Interviewer: What kind of surface does this nanobody cover?

Designer: A largely hydrophobic patch on a DUF192 domain-containing protein from Candidatus Pacearchaeota, formed mostly by phenylalanine-rich loops beside a helical stretch. All structures and binding effects here are computed predictions, not laboratory measurements.

Interviewer: The target's sequence is: MKKKLIGLTLNGKKRNVEVFKVPWWYEGIGLMFQRRSKAKALIFEFRKPVSFKIHSFFVFFPFLAIWLNSKNKVIYSRVINPFNFGFSPSEKFVKLIEIPFNKSYDFLEFPSSKRKI

The starting binder is: QVQLVESGGRLVQTGGSLRLSCAASGDTFSIYVVGWFRQAPGKEREFVAAISFILDRTYYADSVAGRFTISRDNAKNTVALQMNSLKPEDTAIYYCAALAREDYYNYSLYWGQGTQVTVSS

Here is the predicted structure of the unmutated complex.
């Protein structure tokens, strides 16, 4: 997978995060089956705006999901716990970032346990 | 729609072996992951093993790695779990689960009814 550096503003702090671009044929897998300590942050990029729901089946650790529009603006962010039915934002998105809760990403100071649609 | 039926659960002695089978029927072309989970009395359901049909890869929980093997038989539309070196802590109801892509943007998770595995001392 190709690496990308992406700038994120979380809790008022700007951070750069290395993410791995997911090829279209891997989009159904994502973070599934990863070991928590080794899981990498992923970015999913779509050709056109989409509205599908995400899920966390076979994901064994919490992660931060971040939805972006075509202007690279964050529409929503949400902590997703394992084995949940995901929700989509009400707006269409073109990018999705999934950041595992592990030591590699502790510097991001994730929102704890807060949940949103 | 997908239906899953597990088979092969029974009583075995510690150190023994057992092979579980998960037969899928219905709209099976949409299935891209099959996994095994287990639930012991008084505990939450836990992941055991999975196979991805897209990546042609297998995955195992740490507690079973090296002892259990998941495999696919495409001709029989089945997924098997070979369990070796069984321990009393492997005693549980074993569930097959399938993740299916209903269309480009929709996924469903299907469960079997479970099969009892009991490992005696």
């Amino acid at each position: 997978m190709k690496k990308k550096l992406i700038g994120l503003t979380l809790n008022g702090k700007k951070r750069n995060v290395e993410v791995f671009k997911v090829p279209w044929w891997y989009e159904g897998i994502g973070l599934m089956f990863q070991r928590r300590s080794k899981a990498k942050a992923l970015i999913f990029e779509f050709r056109k705006p989409v509205s599908f729901k995400i899920h966390s089946f076979f994901v064994f650790f919490p992660f931060l999901a971040i939805w972006l529009n075509s202007k690279n603006k964050v529409i929503y962010s949400r902590v997703i716990n394992p084995f949940n039915f995901g929700f989509s934002p009400s707006e269409k998105f073109v990018k999705l970032i999934e950041i595992p809760f592990n030591k590699s990403y502790d510097f991001l100071e994730f929102p704890s346990s807060k949940r949103k649609i | 729609q997908v239906q899953l039926v597990e088979s092969g659960g029974r009583l075995v002695q510690t150190g023994g072996s057992l092979r579980l089978s998960c037969a899928a029927s219905g709209d099976t072309f949409s299935i891209y992951v099959v996994g095994w989970f287990r639930q012991a009395p008084g505990k939450e359901r836990e992941f055991v093993a999975a196979i991805s049909f897209i990546l042609d890869r297998t995955y195992y929980a740490d507690s079973v790695a090296g002892r259990f093997t998941i495999s696919r038989d495409n001709a029989k539309n089945t997924v098997a779990l070979q369990m070796n070196s069984l321990k009393p802590e492997d005693t549980a109801i074993y569930y097959c689960a399938a993740l299916a892509r209903e269309d480009y943007y929709n996924y469903s998770l299907y469960w079997g009814q479970g099969t009892q595995v009991t490992v005696s001392s």

Numbering runs sequentially along each chain, without an antibody scheme. Each design modifies the best so far, the parent. What does the swap Leu109→Pro do in the binder's CDR3 loop?

Designer: Leu109 rests against target Phe57. With proline, predicted affinity increases, and this design becomes the parent. Pro109 keeps that contact and adds target Phe85, probably because its compact ring fits against both aromatic side chains.

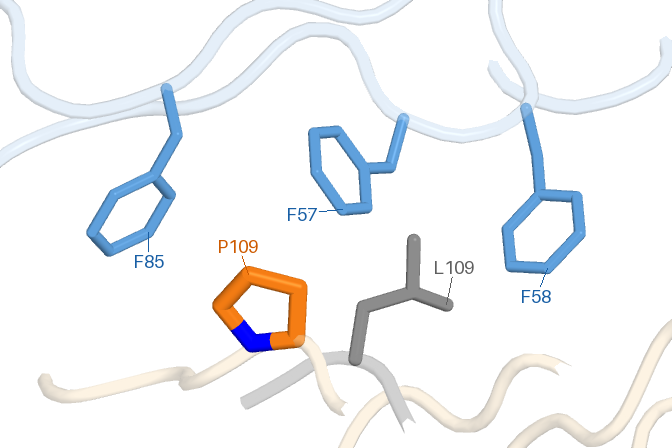
Leu109→Pro, with the old side chain gray, the new one orange, and target Phe57, Phe58 and Phe85 blue. The close-ups each come from a single predicted structure, whose polar contacts are dashed; the discussion ignores those that don't recur across predictions.

Interviewer: What about Tyr105→Asp with Tyr107→Ile, also in CDR3?

Designer: Tyr105 touches target Phe46, Val50 and Phe52, and Tyr107 meets target Gly28 and His55. Predicted affinity is about unchanged, so the parent stays. Asp105 keeps Phe52 and forms a backbone-to-backbone hydrogen bond with target Lys53, while Ile107 keeps His55. That bond may offset the lost packing.

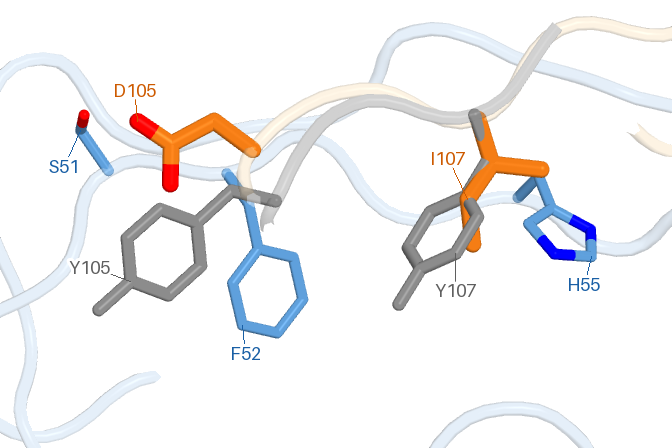
Tyr105→Asp and Tyr107→Ile near target Ser51, Phe52 and His55, with the old binder laid onto the new pose.

Interviewer: And Leu99→Phe with Tyr104→Met, in the same loop?

Designer: Leu99 lies against target Met32 and His55, and Tyr104 against target Trp24. This is a far poorer predicted binder, with no reliable placement on the target. Phenylalanine may be too bulky at 99, though either swap could be responsible.

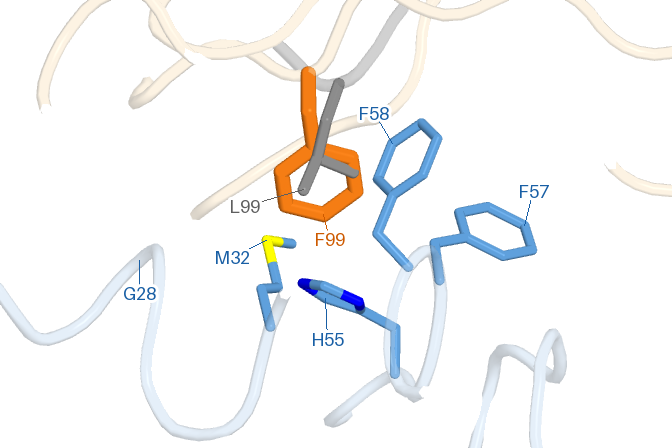
Leu99→Phe among target Met32, His55, Phe57 and Phe58.

Interviewer: How about Leu99→Val with Tyr105→His?

Designer: Leu99 again starts on target Met32 and His55, and Tyr105 on target Phe46, Val50 and Phe52. This is expected to be a stronger binder, and both swaps carry forward. Val99 keeps leucine's partners and adds target Phe58. His105 retains both phenylalanines, and it and binder Tyr107 now hydrogen-bond to target Glu27. Either the valine's fit or this polar pairing could explain the gain.

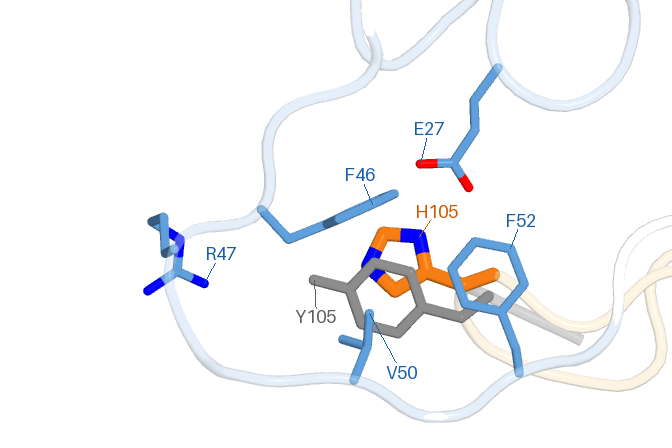
Tyr105→His beside target Glu27, Phe46, Val50 and Phe52.

Interviewer: What happens with Gly35→Ile in CDR1 and Pro109→Trp?

Designer: Gly35 only grazes target Phe58, while Pro109 nestles against target His55, Phe57 and Phe85. Predicted affinity decreases sharply, and no dependable complex emerges. Both swaps add bulk, so crowding is a plausible cause.

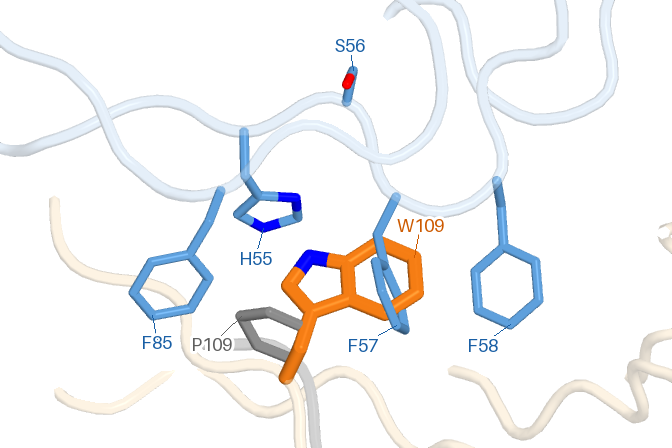
Pro109→Trp laid onto the parent's pose, near target His55, Phe57 and Phe85.

Interviewer: And Tyr107→His with Pro109→Ser?

Designer: Tyr107 hydrogen-bonds to target Glu27 and touches Gly28 beside it, while Pro109 meets target His55, Phe57 and Phe85. The pair is predicted to be severely damaging. The binder's position becomes uncertain, perhaps because both sites give up nonpolar surface.

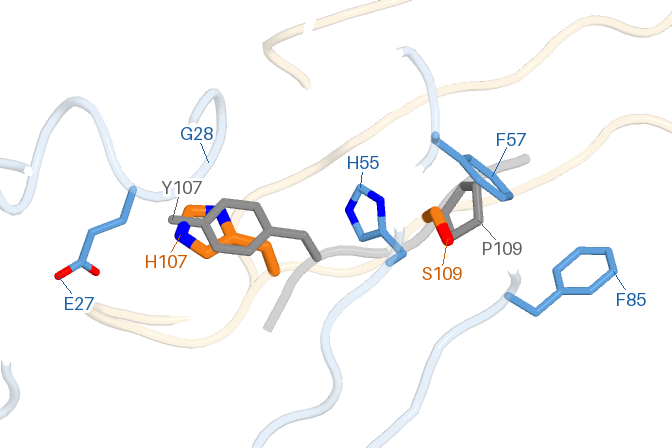
Tyr107→His and Pro109→Ser with target Glu27, Gly28, His55, Phe57 and Phe85.

Interviewer: What of Val99→Trp with Pro109→Val?

Designer: Val99 contacts target Met32, His55 and Phe58, next to proline's aromatic partners. This is expected to be a much weaker binder. There is no trustworthy arrangement to inspect, but tryptophan may overfill the space at 99, and losing proline may contribute.

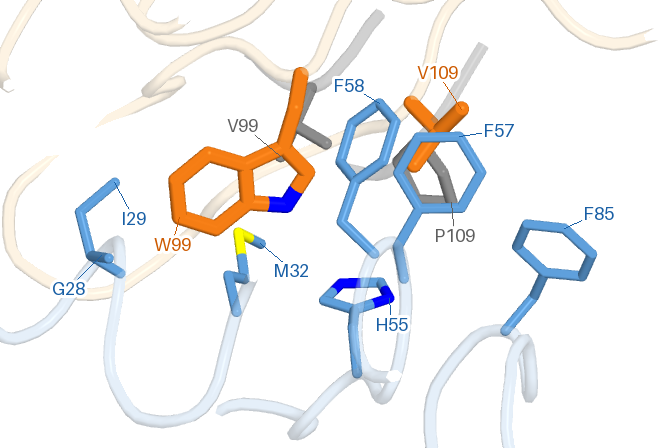
Val99→Trp and Pro109→Val amid target Met32, His55, Phe57, Phe58 and Phe85.

Interviewer: Suppose the swaps are Gly35→Asp and Val99→Gly?

Designer: Gly35 skims target Phe58, which Val99 contacts along with target Met32 and His55. Predicted affinity decreases. The binder sits differently, and neither new residue holds a steady contact. Removing a hydrophobic side chain while adding a charge probably suits this greasy patch badly.

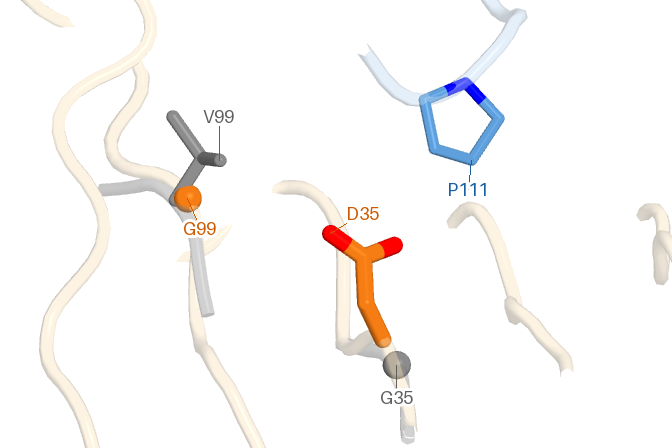
Val99→Gly and Gly35→Asp with target Pro111, the old binder laid onto the new pose.

Interviewer: How do Val99→Leu and Pro109→Ala fare?

Designer: The old residues share target His55, with valine also on target Met32 and Phe58, and proline on target Phe57 and Phe85. The result is a poorer predicted binder. Leu99 additionally reaches Phe57 and Phe85, but Ala109 lacks the His55 contact, and binder Phe47 and Ala50 lose Phe58. Extra reach at one position may come at the cost of packing nearby.

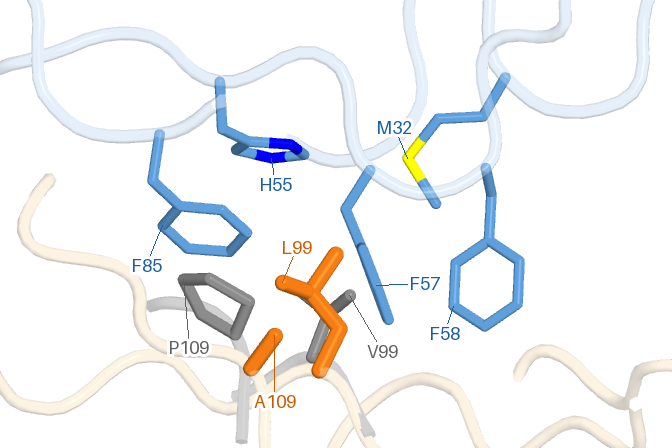
Val99→Leu and Pro109→Ala with target Met32, His55, Phe57, Phe58 and Phe85.

Interviewer: And Leu55→Ile in CDR2, with Val99→Gln?

Designer: Binder Leu55 leans on Tyr26 and Ile29 of the target helix, and Val99 on target Met32, His55 and Phe58. Predicted affinity decreases steeply, leaving no convincing bound structure. Burying a polar amide at 99 may be costly, though isoleucine's different branching could also matter.

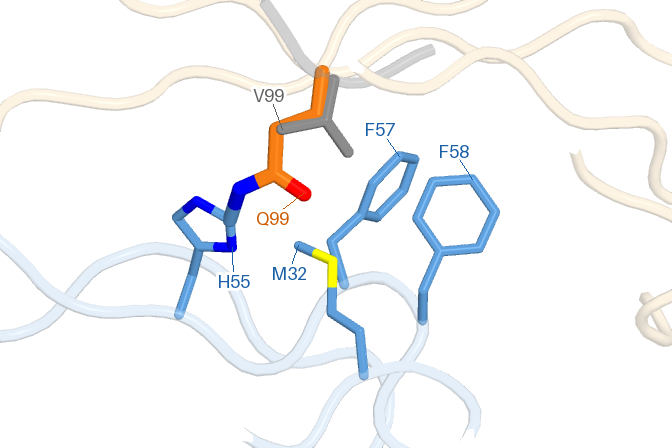
Val99→Gln beside target Met32, His55, Phe57 and Phe58.

Interviewer: What does Ser52→Tyr do alone, in CDR2?

Designer: The serine just brushes target Ile29. The swap is predicted to be damaging. Tyr52 presses on Ile29 and hydrogen-bonds to the backbone of target Trp25, but binder Leu55 loses both helix contacts and binder Tyr32 loses Ile29. The large ring seems to displace its neighbours.

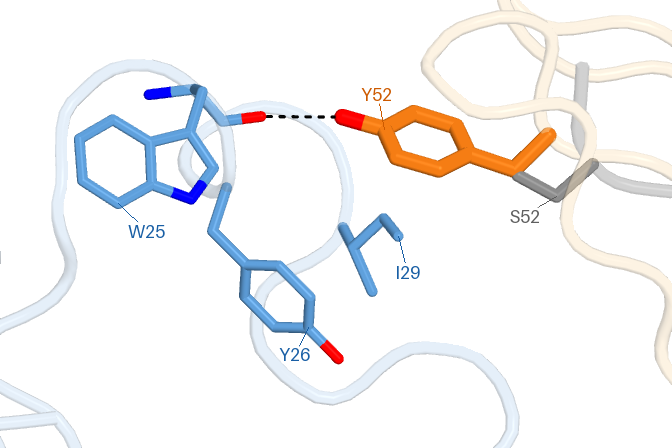
Ser52→Tyr next to target Trp25, Tyr26 and Ile29.

Interviewer: What about Phe29→Ser in CDR1, with Tyr104→Lys?

Designer: Neither binder residue steadily touches the target in the parent. The pair is predicted to be advantageous, and it carries forward. The new residues make no steady contact either, although binder framework Trp111 now meets target Phe83. The contacts don't readily explain this gain.

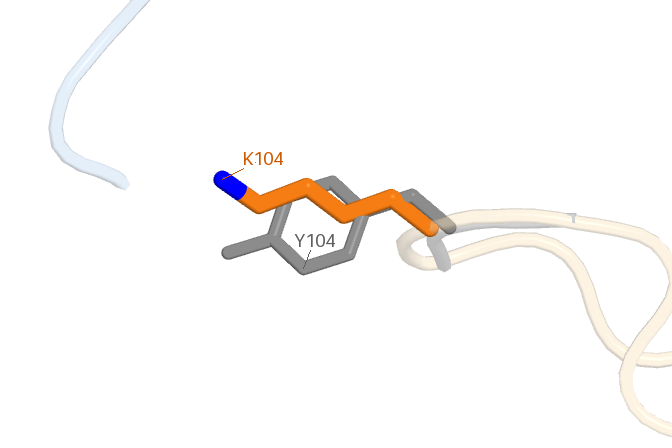
Tyr104→Lys, with no target residue close enough to be drawn.

Interviewer: And Tyr32→Val, in CDR1?

Designer: Tyr32 covers target Gly28 and Ile29, hydrogen-bonding to the glycine's backbone. The valine design is a better predicted binder and becomes the parent. Val32 has no lasting target contact. Binder Asn106 gains target Phe52, while the losses include Tyr107's hydrogen bond to target Glu27 and Trp111's contact with target Phe83. Removing the ring may let the loops settle differently, but the contacts leave the reason unclear.

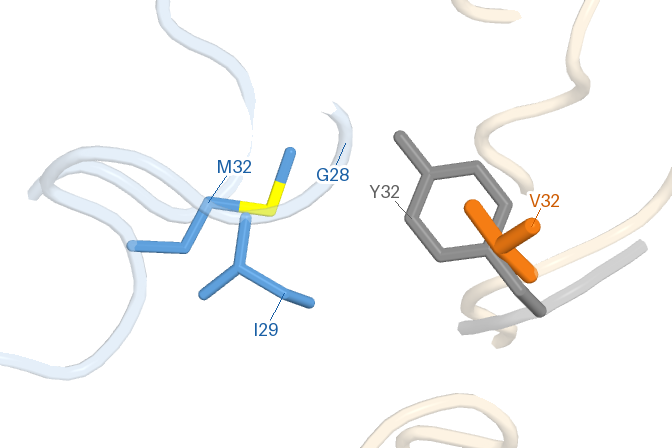
Tyr32→Val near target Gly28, Ile29 and Met32.

Interviewer: What comes of Ser108→Thr with Pro109→Lys, in CDR3?

Designer: Ser108 lightly touches target His55, and Pro109 still sits on target His55, Phe57 and Phe85. This is expected to be a far weaker binder, and it cannot be placed with confidence. A flexible, charged lysine is probably a poor substitute among those rings, though threonine's role isn't isolated.

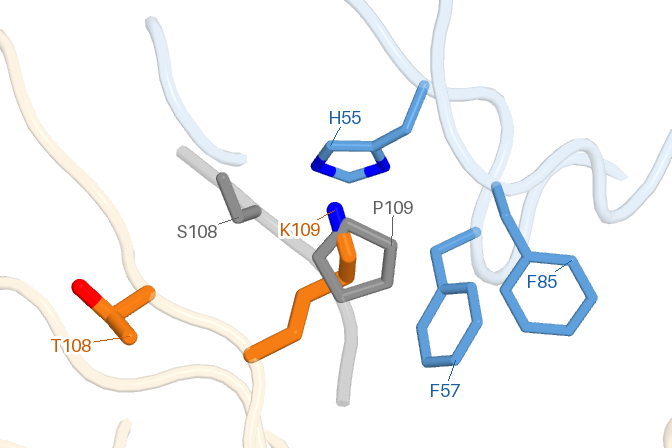
Pro109→Lys and Ser108→Thr with target His55, Phe57 and Phe85.

Interviewer: How about Val33→Ala in CDR1 and Tyr59→Lys in CDR2?

Designer: Both old residues contact target Phe33, and the valine also meets target Phe58. The swaps are predicted to be tolerated, with no clear gain, so the parent stays. Those contacts persist, Lys59 adds target Phe60, and binder Arg57 hydrogen-bonds to the backbone of target Phe33. Losses elsewhere, including Leu55's contact with target Tyr26, may cancel the benefit.

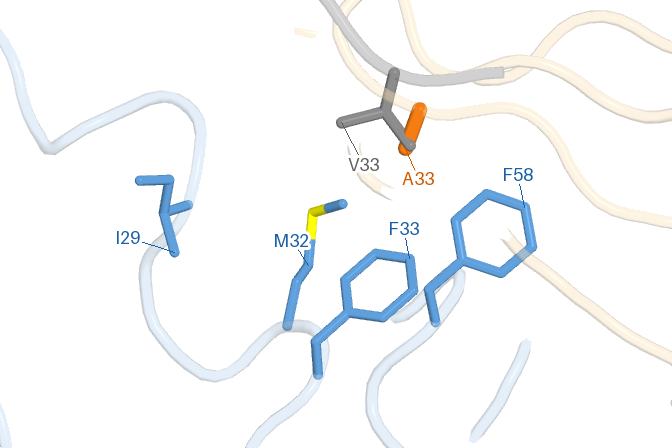
Val33→Ala beside target Ile29, Met32, Phe33 and Phe58.

Interviewer: And Lys104→Trp with Ser108→Arg?

Designer: Lys104 scarcely reaches target Glu27, and Ser108 grazes target His55. Predicted affinity stays about level, and the parent is kept. Arg108 lies against target Phe85, while Trp104 finds no steady partner. Both positions seem peripheral enough to accept large side chains.

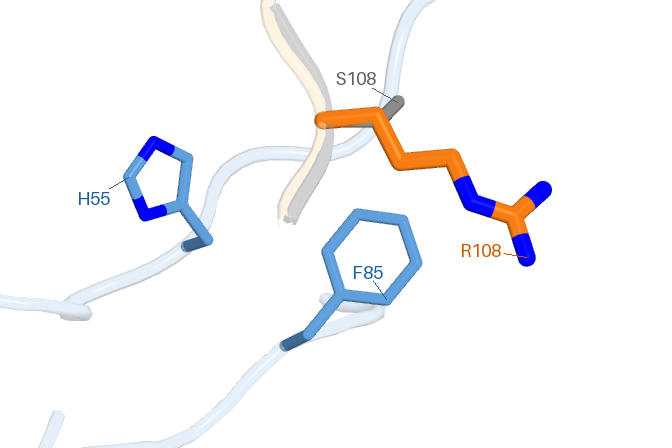
Ser108→Arg with target His55 and Phe85.

Interviewer: Which design comes out best overall?

Designer: The one carrying Phe29→Ser, Tyr32→Val, Leu99→Val, Tyr104→Lys, Tyr105→His and Leu109→Pro. It is a far better predicted binder than the start, with a confidently modelled interface.

Its sequence is: QVQLVESGGRLVQTGGSLRLSCAASGDTSSIVVVGWFRQAPGKEREFVAAISFILDRTYYADSVAGRFTISRDNAKNTVALQMNSLKPEDTAIYYCAAVAREDKHNYSPYWGQGTQVTVSS

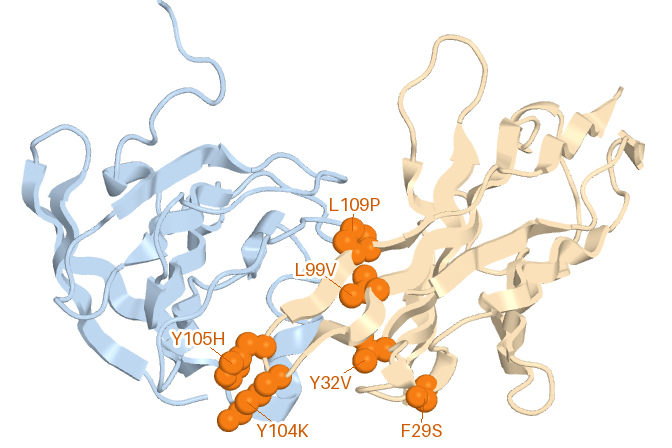
The whole final complex, with the target pale blue, the binder pale orange and side chains that differ from the start as orange spheres.

Interviewer: So what does this target want from a binder?

Designer: The predictions favor compact, nonpolar side chains at the centre: Val99 against target Met32, His55 and Phe58, and Pro109 against target His55, Phe57 and Phe85. Around them, binder Val33, Phe37, Phe47, Ala50, Tyr59 and Trp111 cover the target's loop phenylalanines, while binder Ile54 and Leu55 cover the helix. Binder His105 combines a hydrogen bond to target Glu27 with aromatic packing, and binder Tyr107 also rests on that glutamate, although other residues are tolerated at this pair.

On the binder, the predictions also favor valine over tyrosine at 32, serine over tyrosine at 52, and keeping glycine at 35. They argue against aromatics, glutamine or glycine at 99, and against replacing Pro109, though most of those warnings rest on paired swaps. An added contact appears less valuable here than preserving the fit around the target's aromatic rings.